Side-chain changes in a nanobody against an Oxalobacteraceae cupin protein

The target was an (S)-ureidoglycine aminohydrolase cupin domain-containing protein from Oxalobacteraceae, or possibly one domain of it: MTTATIISYAEIQPDISVRQPDPEMRVKGAPQRTTRSYFVDPSFGLSSGIWSAETGAYKISMAASKHEFFHILTGKVEISCDSTGAVKSFGPGDTGIIPPGFKGMFEILENASKFYVVTDRNI

The binder was a 117-residue nanobody with this starting sequence: EVQLVESGGGLVQPGRSLTLSCAASGFTVRNAAMGWYRQAPGKQRELVAAIQGRYTGYADSVKGRFTISRDNAKNSIYLQMNSLRPEDTALYYCAARLDPHEHTEYWGQGTQVTVSS

Here is the predicted structure of the unmutated complex.
């Protein structure tokens, strides 16, 4: 039983995981990615935190049930769409959505960090 | 190779309890996003309970009756199911996602739970 309260990330010790892209998804290098998971509500398919990565590139494929909101804190990234060839660049202060079903490439041009929220409606 | 192996299903009477186990290999369960899902005949698969790091969550229909837990030493997660009802009858699956930004999902083969008088 929990009482609804306001949660500040400043009061949270994040769970930290470090992981390179799976070999078959790598496009440039094997960038090490660090996920600092600050808040998760699995009942609502919600996860959030700070993600950072070294330079490199890898393929991404967003599940049909998921959205990712992101806000770039440092560095520079590019996201390219497989089906259209379109490329969008994001630097500090830029915000974007990776929509459900998106297939493309995520490239880290300068060591980067982003605030993220992922939602999964497959509940 | 990532594998998830469920066990502990069976036939039980209403009101009784079961514990499901999911043994994982090919990754460590400590910070992985993992969960139990179920699918009854003719229905869509639904989330039952989920765990990631220190966080747990439950479907409203099982809240207060089911408890998900993790044993890092055995690299396993569990579902304690108390006060079972006929509507809990389903094939129960363990699932994992290893990175929130990679969308590969790993699923076990399922273990059947049947609640019947």
């Amino acid at each position: 039983m929990t009482t609804a309260t306001i949660i500040s990330y400043a009061e949270i010790q994040p769970d930290i995981s470090v992981r390179q892209p799976d070999p078959e998804m790598r496009v440039k290098g094997a960038p090490q990615r660090t996920t600092r998971s600050y808040f998760v509500d699995p009942s609502f398919g919600l996860s959030s935190g700070i993600w950072s990565a070294e330079t490199g590139a890898y393929k991404i494929s967003m599940a049909a049930s998921k959205h990712e909101f992101f806000h770039i804190l440092t560095g520079k990234v590019e996201i390219s769409c497989d089906s259209t060839g379109a490329v969008k660049s994001f630097g500090p202060g830029d915000t974007g959505i990776i929509p459900p079903g998106f297939k493309g490439m995520f490239e880290i041009l300068e060591n980067a960090s982003k605030f993220y929220v992922v939602t999964d409606r497959n509940i | 190779e990532v594998q998830l192996v469920e066990s502990g299903g069976g036939l039980v009477q209403p009101g009784r309890s079961l514990t499901l186990s999911c043994a994982a290999s090919g990754f460590t369960v400590r910070n992985a996003a993992m969960g139990w899902y179920r699918q009854a005949p003719g229905k869509q698969r639904e989330l039952v309970a989920a765990i990631q790091g220190r966080y747990t969550g439950y479907a409203d229909s099982v809240k207060g009756r089911f408890t998900i837990s993790r044993d890092n030493a055995k690299n396993s997660i569990y579902l304690q199911m108390n006060s079972l009802r006929p509507e809990d009858t389903a094939l129960y699956y363990c699932a994992a996602r290893l990175d929130p930004h990679e969308h590969t999902e790993y699923w076990g083969q399922g273990t059947q739970v049947t609640v019947s008088s």

Residues are numbered sequentially along each chain, not by an antibody scheme. All structures and outcomes came from computational assessment of the interface, and none was measured in an experiment.

In the starting model, the binder's CDR2 loop lay along the target stretch from Y38 to S43 and reached across to Q13 and D15. CDR3 met a strongly charged surface, where target R19, D22, R33, K66 and D120 accompanied the aromatic W51. Binder L47, in the framework, rested against the target's terminal I123. Each step made one change to the current lead, meaning the best design up to that point.

The first step, P100I in CDR3, was expected to enhance affinity. Proline had only grazed target T35, K66, Y116 and V118, whereas isoleucine packed against W51, Y116 and V118 and made a backbone hydrogen bond to K66. A branched hydrocarbon probably filled this hydrophobic patch better, and removing the proline ring may have freed the backbone. Elsewhere, binder Y37 gained a hydrogen bond to the backbone of target N122, while binder A50 lost touch with target P42. This variant became the current lead.

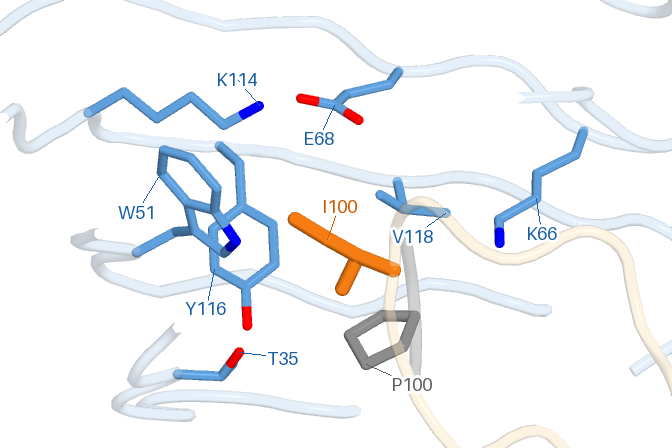
P100I is shown with target W51, K66, Y116 and V118, with the old side chain in gray, the new one in orange and target residues in blue. Only one of the repeated predictions is pictured each time, with dashes for its possible hydrogen bonds; the text follows the consensus of the predictions, so the two can differ.

With G57I in CDR2, the modelled interface deteriorated sharply. Glycine had made only glancing contact with target P42 and S43, and the isoleucine variant could not be placed on the target with confidence. Light contact need not mean spare room: glycine fits tight spaces and adopts backbone angles that other residues resist. The change was dropped.

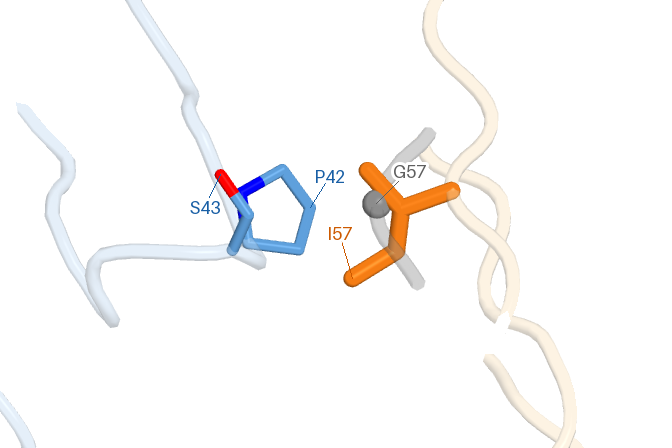
G57I is shown beside target P42 and S43.

H101F in CDR3 left predicted affinity about the same. Histidine had packed against target W51, Y58, I60 and F106 and hydrogen-bonded to target Y58, E68 and K114. Phenylalanine, unable to make those bonds, lay against W51, E68, K114, Y116 and V118, while binder I100 traded target W51 for S47. The new packing may have offset the lost polar contacts. Histidine stayed.

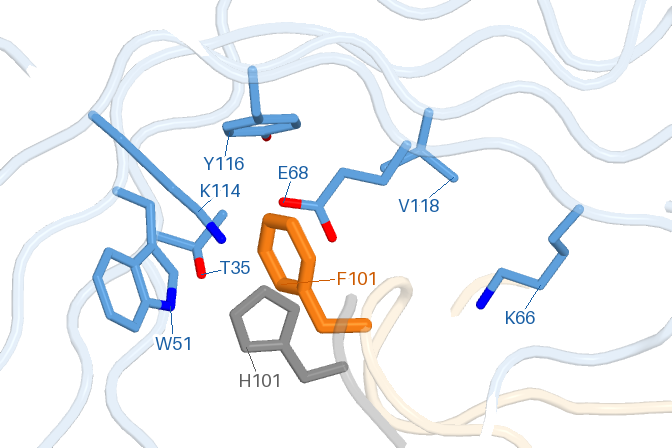
H101F is shown among target W51, E68, K114, Y116 and V118.

The G57R variant was expected to be a much weaker binder and was set aside. Putting a long, positive side chain where glycine had skimmed target P42 and S43 left no reliable binding arrangement. Since arginine and isoleucine differ so much chemically, the loss of glycine itself was the likelier cause.

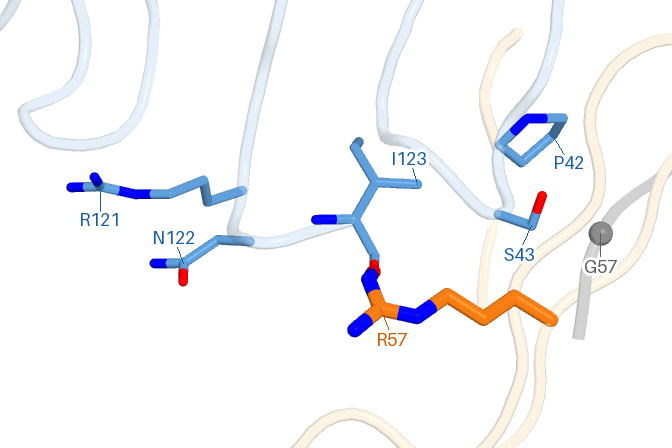
G57R is shown with target P42, S43, R121, N122 and I123.

Y55D in CDR2 was expected to reduce affinity. Tyrosine had hydrogen-bonded to the backbone of target Y38 and covered F39, V40 and P42. The aspartate variant gave no trustworthy complex to inspect, but a short, charged group would plausibly be a poor replacement for a ring on this nonpolar surface. The current lead kept tyrosine.

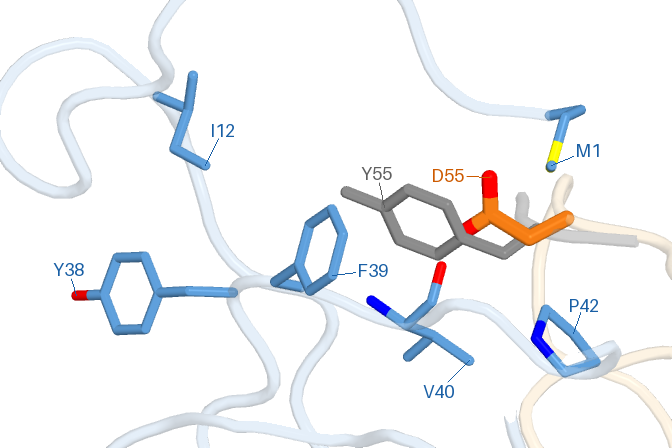
Y55D is shown against target Y38, F39, V40 and P42.

After R97K in CDR3, the modelled interface was about as good as before. Arginine had formed a salt bridge with target D120 while sitting near the similarly charged K66. Lysine kept the bridge, avoided K66 and touched I123, but binder Y37 lost its bond to target N122. These effects apparently balanced, and arginine was retained.

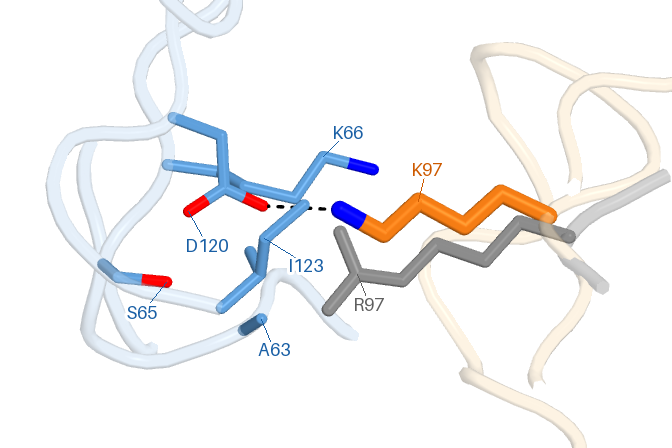
R97K is shown near target K66, D120 and I123.

Q52L in CDR2 gave what was expected to be a weaker binder, so it was not kept. Glutamine had rested against target V40, and with leucine the placement of the nanobody became uncertain. Leucine might seem a natural partner for valine, and the contacts did not explain the result.

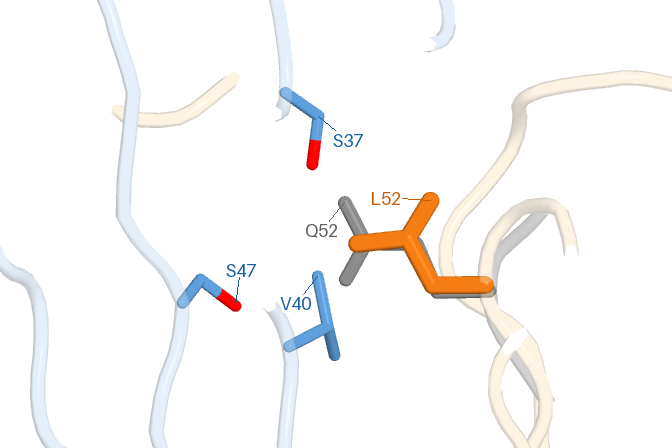
Q52L is shown with target S37, V40 and S47.

The modelled interface deteriorated with R54D in CDR2. Arginine had made a salt bridge with target D15 and a hydrogen bond to the backbone of Q13. No dependable complex emerged for aspartate, which would presumably have replaced the attraction to D15 with repulsion. Arginine remained in place.

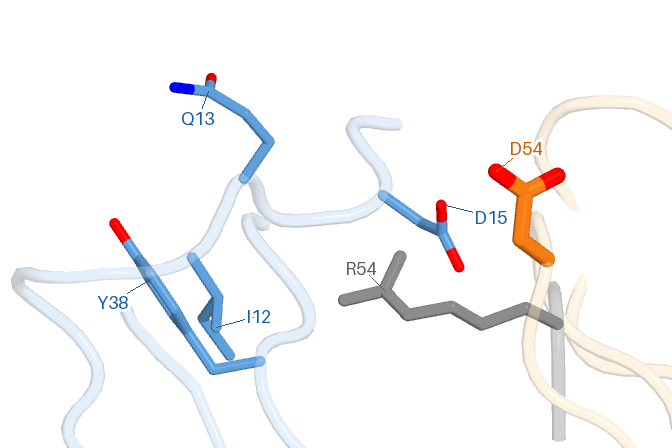
R54D is shown with target I12, Q13, D15 and Y38.

The modelled interface improved with E102D in CDR3. Glutamate had formed salt bridges with target R19 and R33 and bonded to the backbone of D22, close to that residue's own negative charge. The shorter aspartate kept the R33 bridge and, in this model, stood clear of D22. Binder D99 gained a hydrogen bond to target W51 and binder H103 moved from target A63 to M25, although binder Y37 and I100 lost hydrogen bonds. Less repulsion or a better-seated loop might account for the gain. D102 joined I100 in the current lead.

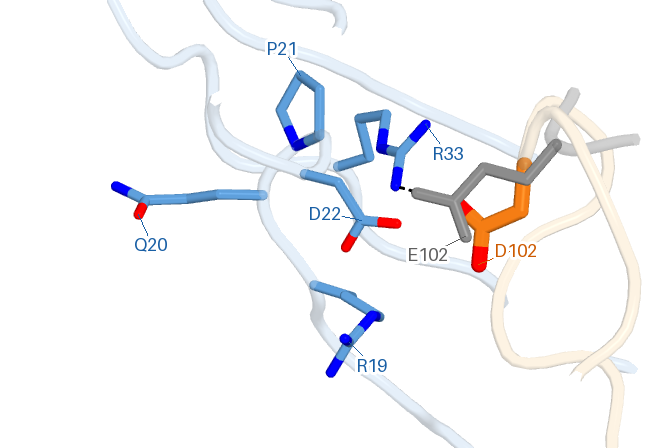
E102D is shown among target R19, D22 and R33.

H101D was expected to reduce affinity. Aspartate kept histidine's contacts with target W51 and Y58 and formed a salt bridge with K114, but it lost I60 and F106 and put a negative charge beside E68. Among other shifts, binder R54 and D99 lost hydrogen bonds. Given that phenylalanine had been tolerated, this pocket seemed to prefer a ring to a small acid. The change was discarded.

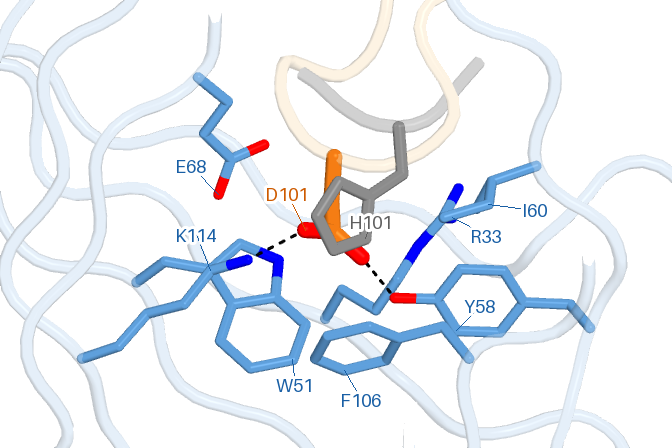
H101D is shown with target W51, Y58, I60, E68, F106 and K114.

With L98H in CDR3, the nanobody was expected to be a weaker binder. Leucine had leaned on target R19, and histidine kept that contact while adding a hydrogen bond to it. Binder A50 regained target P42, but binder N31 and D99 lost contacts with target D15 and W51, respectively. The new bond may not have repaid the cost of removing water from polar groups. Leucine was kept.

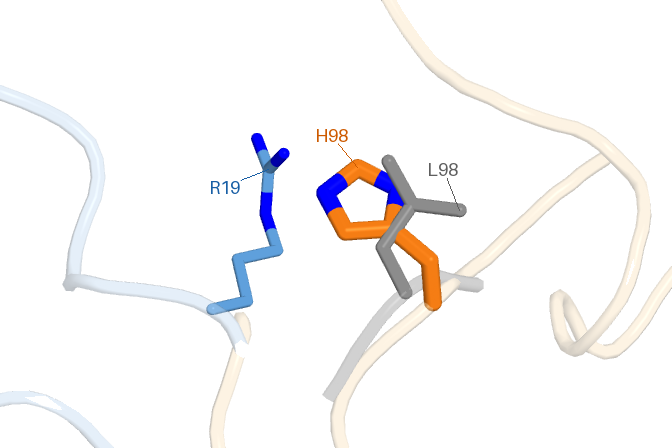
L98H is shown beside target R19.

H101F, now tried with D102 present, made no appreciable difference to the quality of the modelled interface. Phenylalanine again exchanged histidine's hydrogen bonds for packing, here against target W51, E68, K114 and Y116. Binder I100 recovered its bond to target K66, while binder N31 lost its contacts and binder D102 came close to target D22. Either ring appeared acceptable, and the current lead was unchanged.

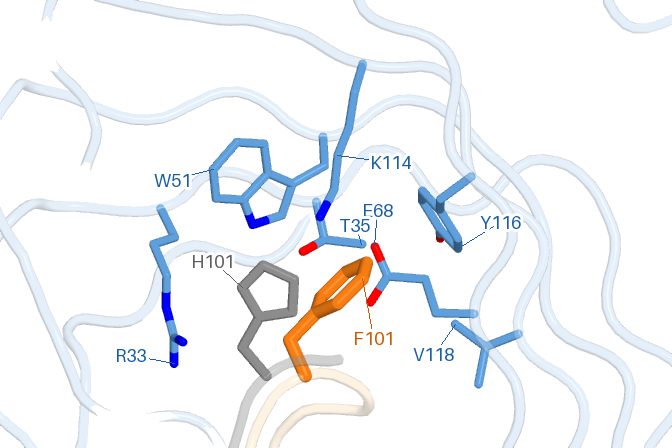
H101F is shown with target W51, E68, K114 and Y116.

G57K was expected to reduce affinity greatly and was not adopted. With lysine replacing the glycine next to target P42 and S43, no convincing complex was predicted. Even a flexible, unbranched side chain seemed too much for this position.

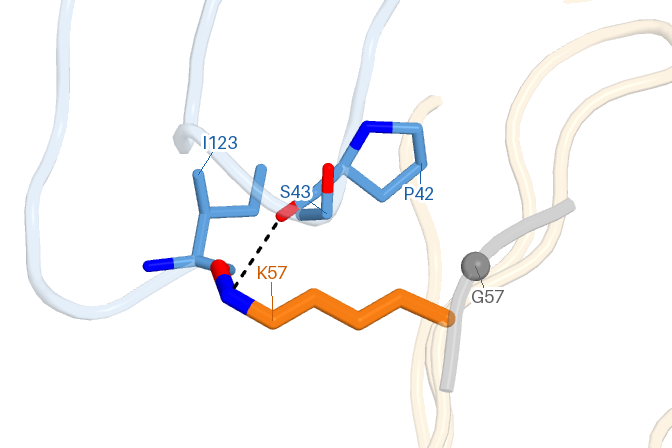
G57K is shown near target P42, S43 and I123.

The G57Q step caused a large deterioration in the modelled interface. Glycine's light contact with target P42 and S43 again gave way to an uncertain arrangement. Glutamine is polar but neutral, which strengthened the inference that size or backbone geometry mattered more than charge. Glycine stayed.

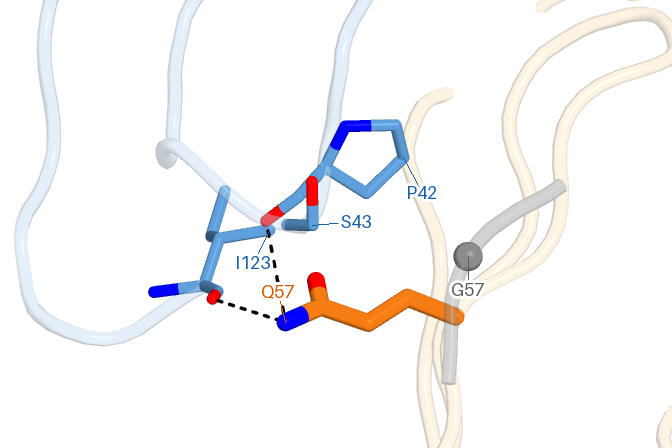
G57Q is shown near target P42, S43 and I123.

D99S in CDR3 was expected to make a far weaker binder. Aspartate had lain against target R33, formed a salt bridge with it and hydrogen-bonded to W51. The serine variant could not be positioned reliably. Serine can form hydrogen bonds but has no charge, so the pairing with R33 was probably important. Aspartate was retained.

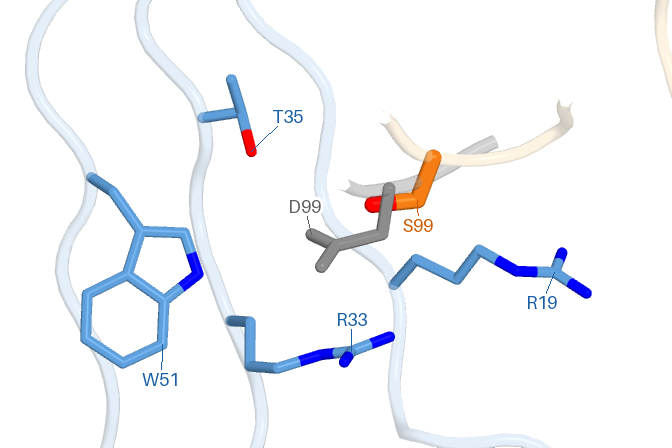
D99S is shown among target R19, R33, T35 and W51.

E105I in CDR3 was expected to enhance affinity greatly. Glutamate had sat near target D120, acid beside acid, whereas isoleucine merely brushed I123. Binder Y37 now packed against target I123, and both Y37 and binder R97 hydrogen-bonded to its backbone, though binder N31 and D99 lost some contacts. Because isoleucine itself touched so little, the benefit probably came from removing repulsion and letting neighbours engage the end of the target chain. The change was carried into the current lead.

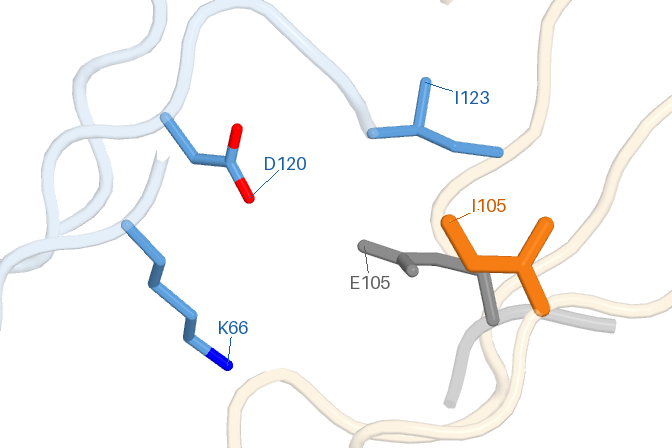
E105I is shown with target K66, D120 and I123.

With L98D, the modelled interface deteriorated severely. Leucine had packed against target R19, and although aspartate might in principle pair with that arginine, the variant had no well-defined binding position. Together with L98H, this suggested that the position favoured nonpolar contact with the arginine side chain. The change was dropped.

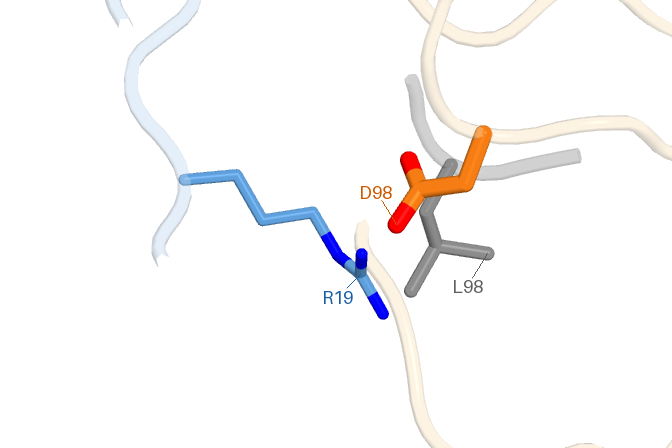
L98D is shown beside target R19.

The best design overall combined P100I, E102D and E105I. Its interface was predicted with confidence, and it was expected to be a much stronger binder than the starting nanobody.

Its sequence was: EVQLVESGGGLVQPGRSLTLSCAASGFTVRNAAMGWYRQAPGKQRELVAAIQGRYTGYADSVKGRFTISRDNAKNSIYLQMNSLRPEDTALYYCAARLDIHDHTIYWGQGTQVTVSS

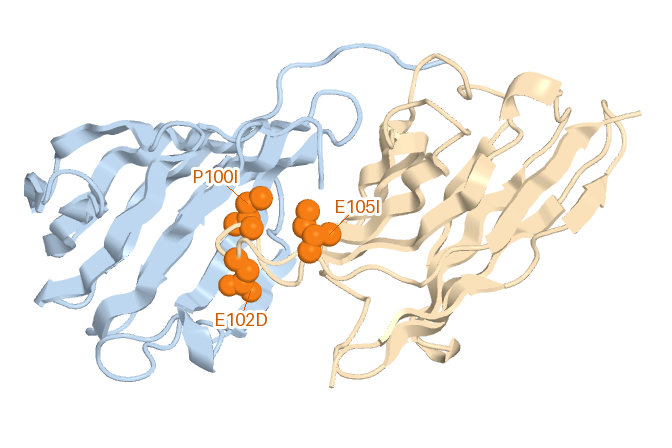
The final complex is shown with the target in pale blue, the binder in pale orange and the side chains changed by P100I, E102D and E105I as orange spheres.

In CDR3, the predictions favoured matching each small patch of the target separately. Acids at binder positions 99 and 102 suited target R33 and R19, with aspartate preferred to glutamate at 102. Leucine at 98 suited packing against target R19, isoleucine at 100 fitted against target Y116 and V118, and either histidine or phenylalanine at 101 served beside target W51. Position 97 accepted arginine or lysine, while 105, near target D120, did much better with uncharged isoleucine than with glutamate.

In CDR2, the predictions favoured keeping Q52 against target V40, the positive R54 opposite target D15, the aromatic Y55 over target F39, V40 and P42, and especially glycine at 57. Binder Y37 and L47 supported the target's I123, though neither was varied. The models argued against a bulky side chain at 57, leucine at 52, histidine at 98, loss of the charge at 99, and acids at 54, 55, 98, 101 or 105.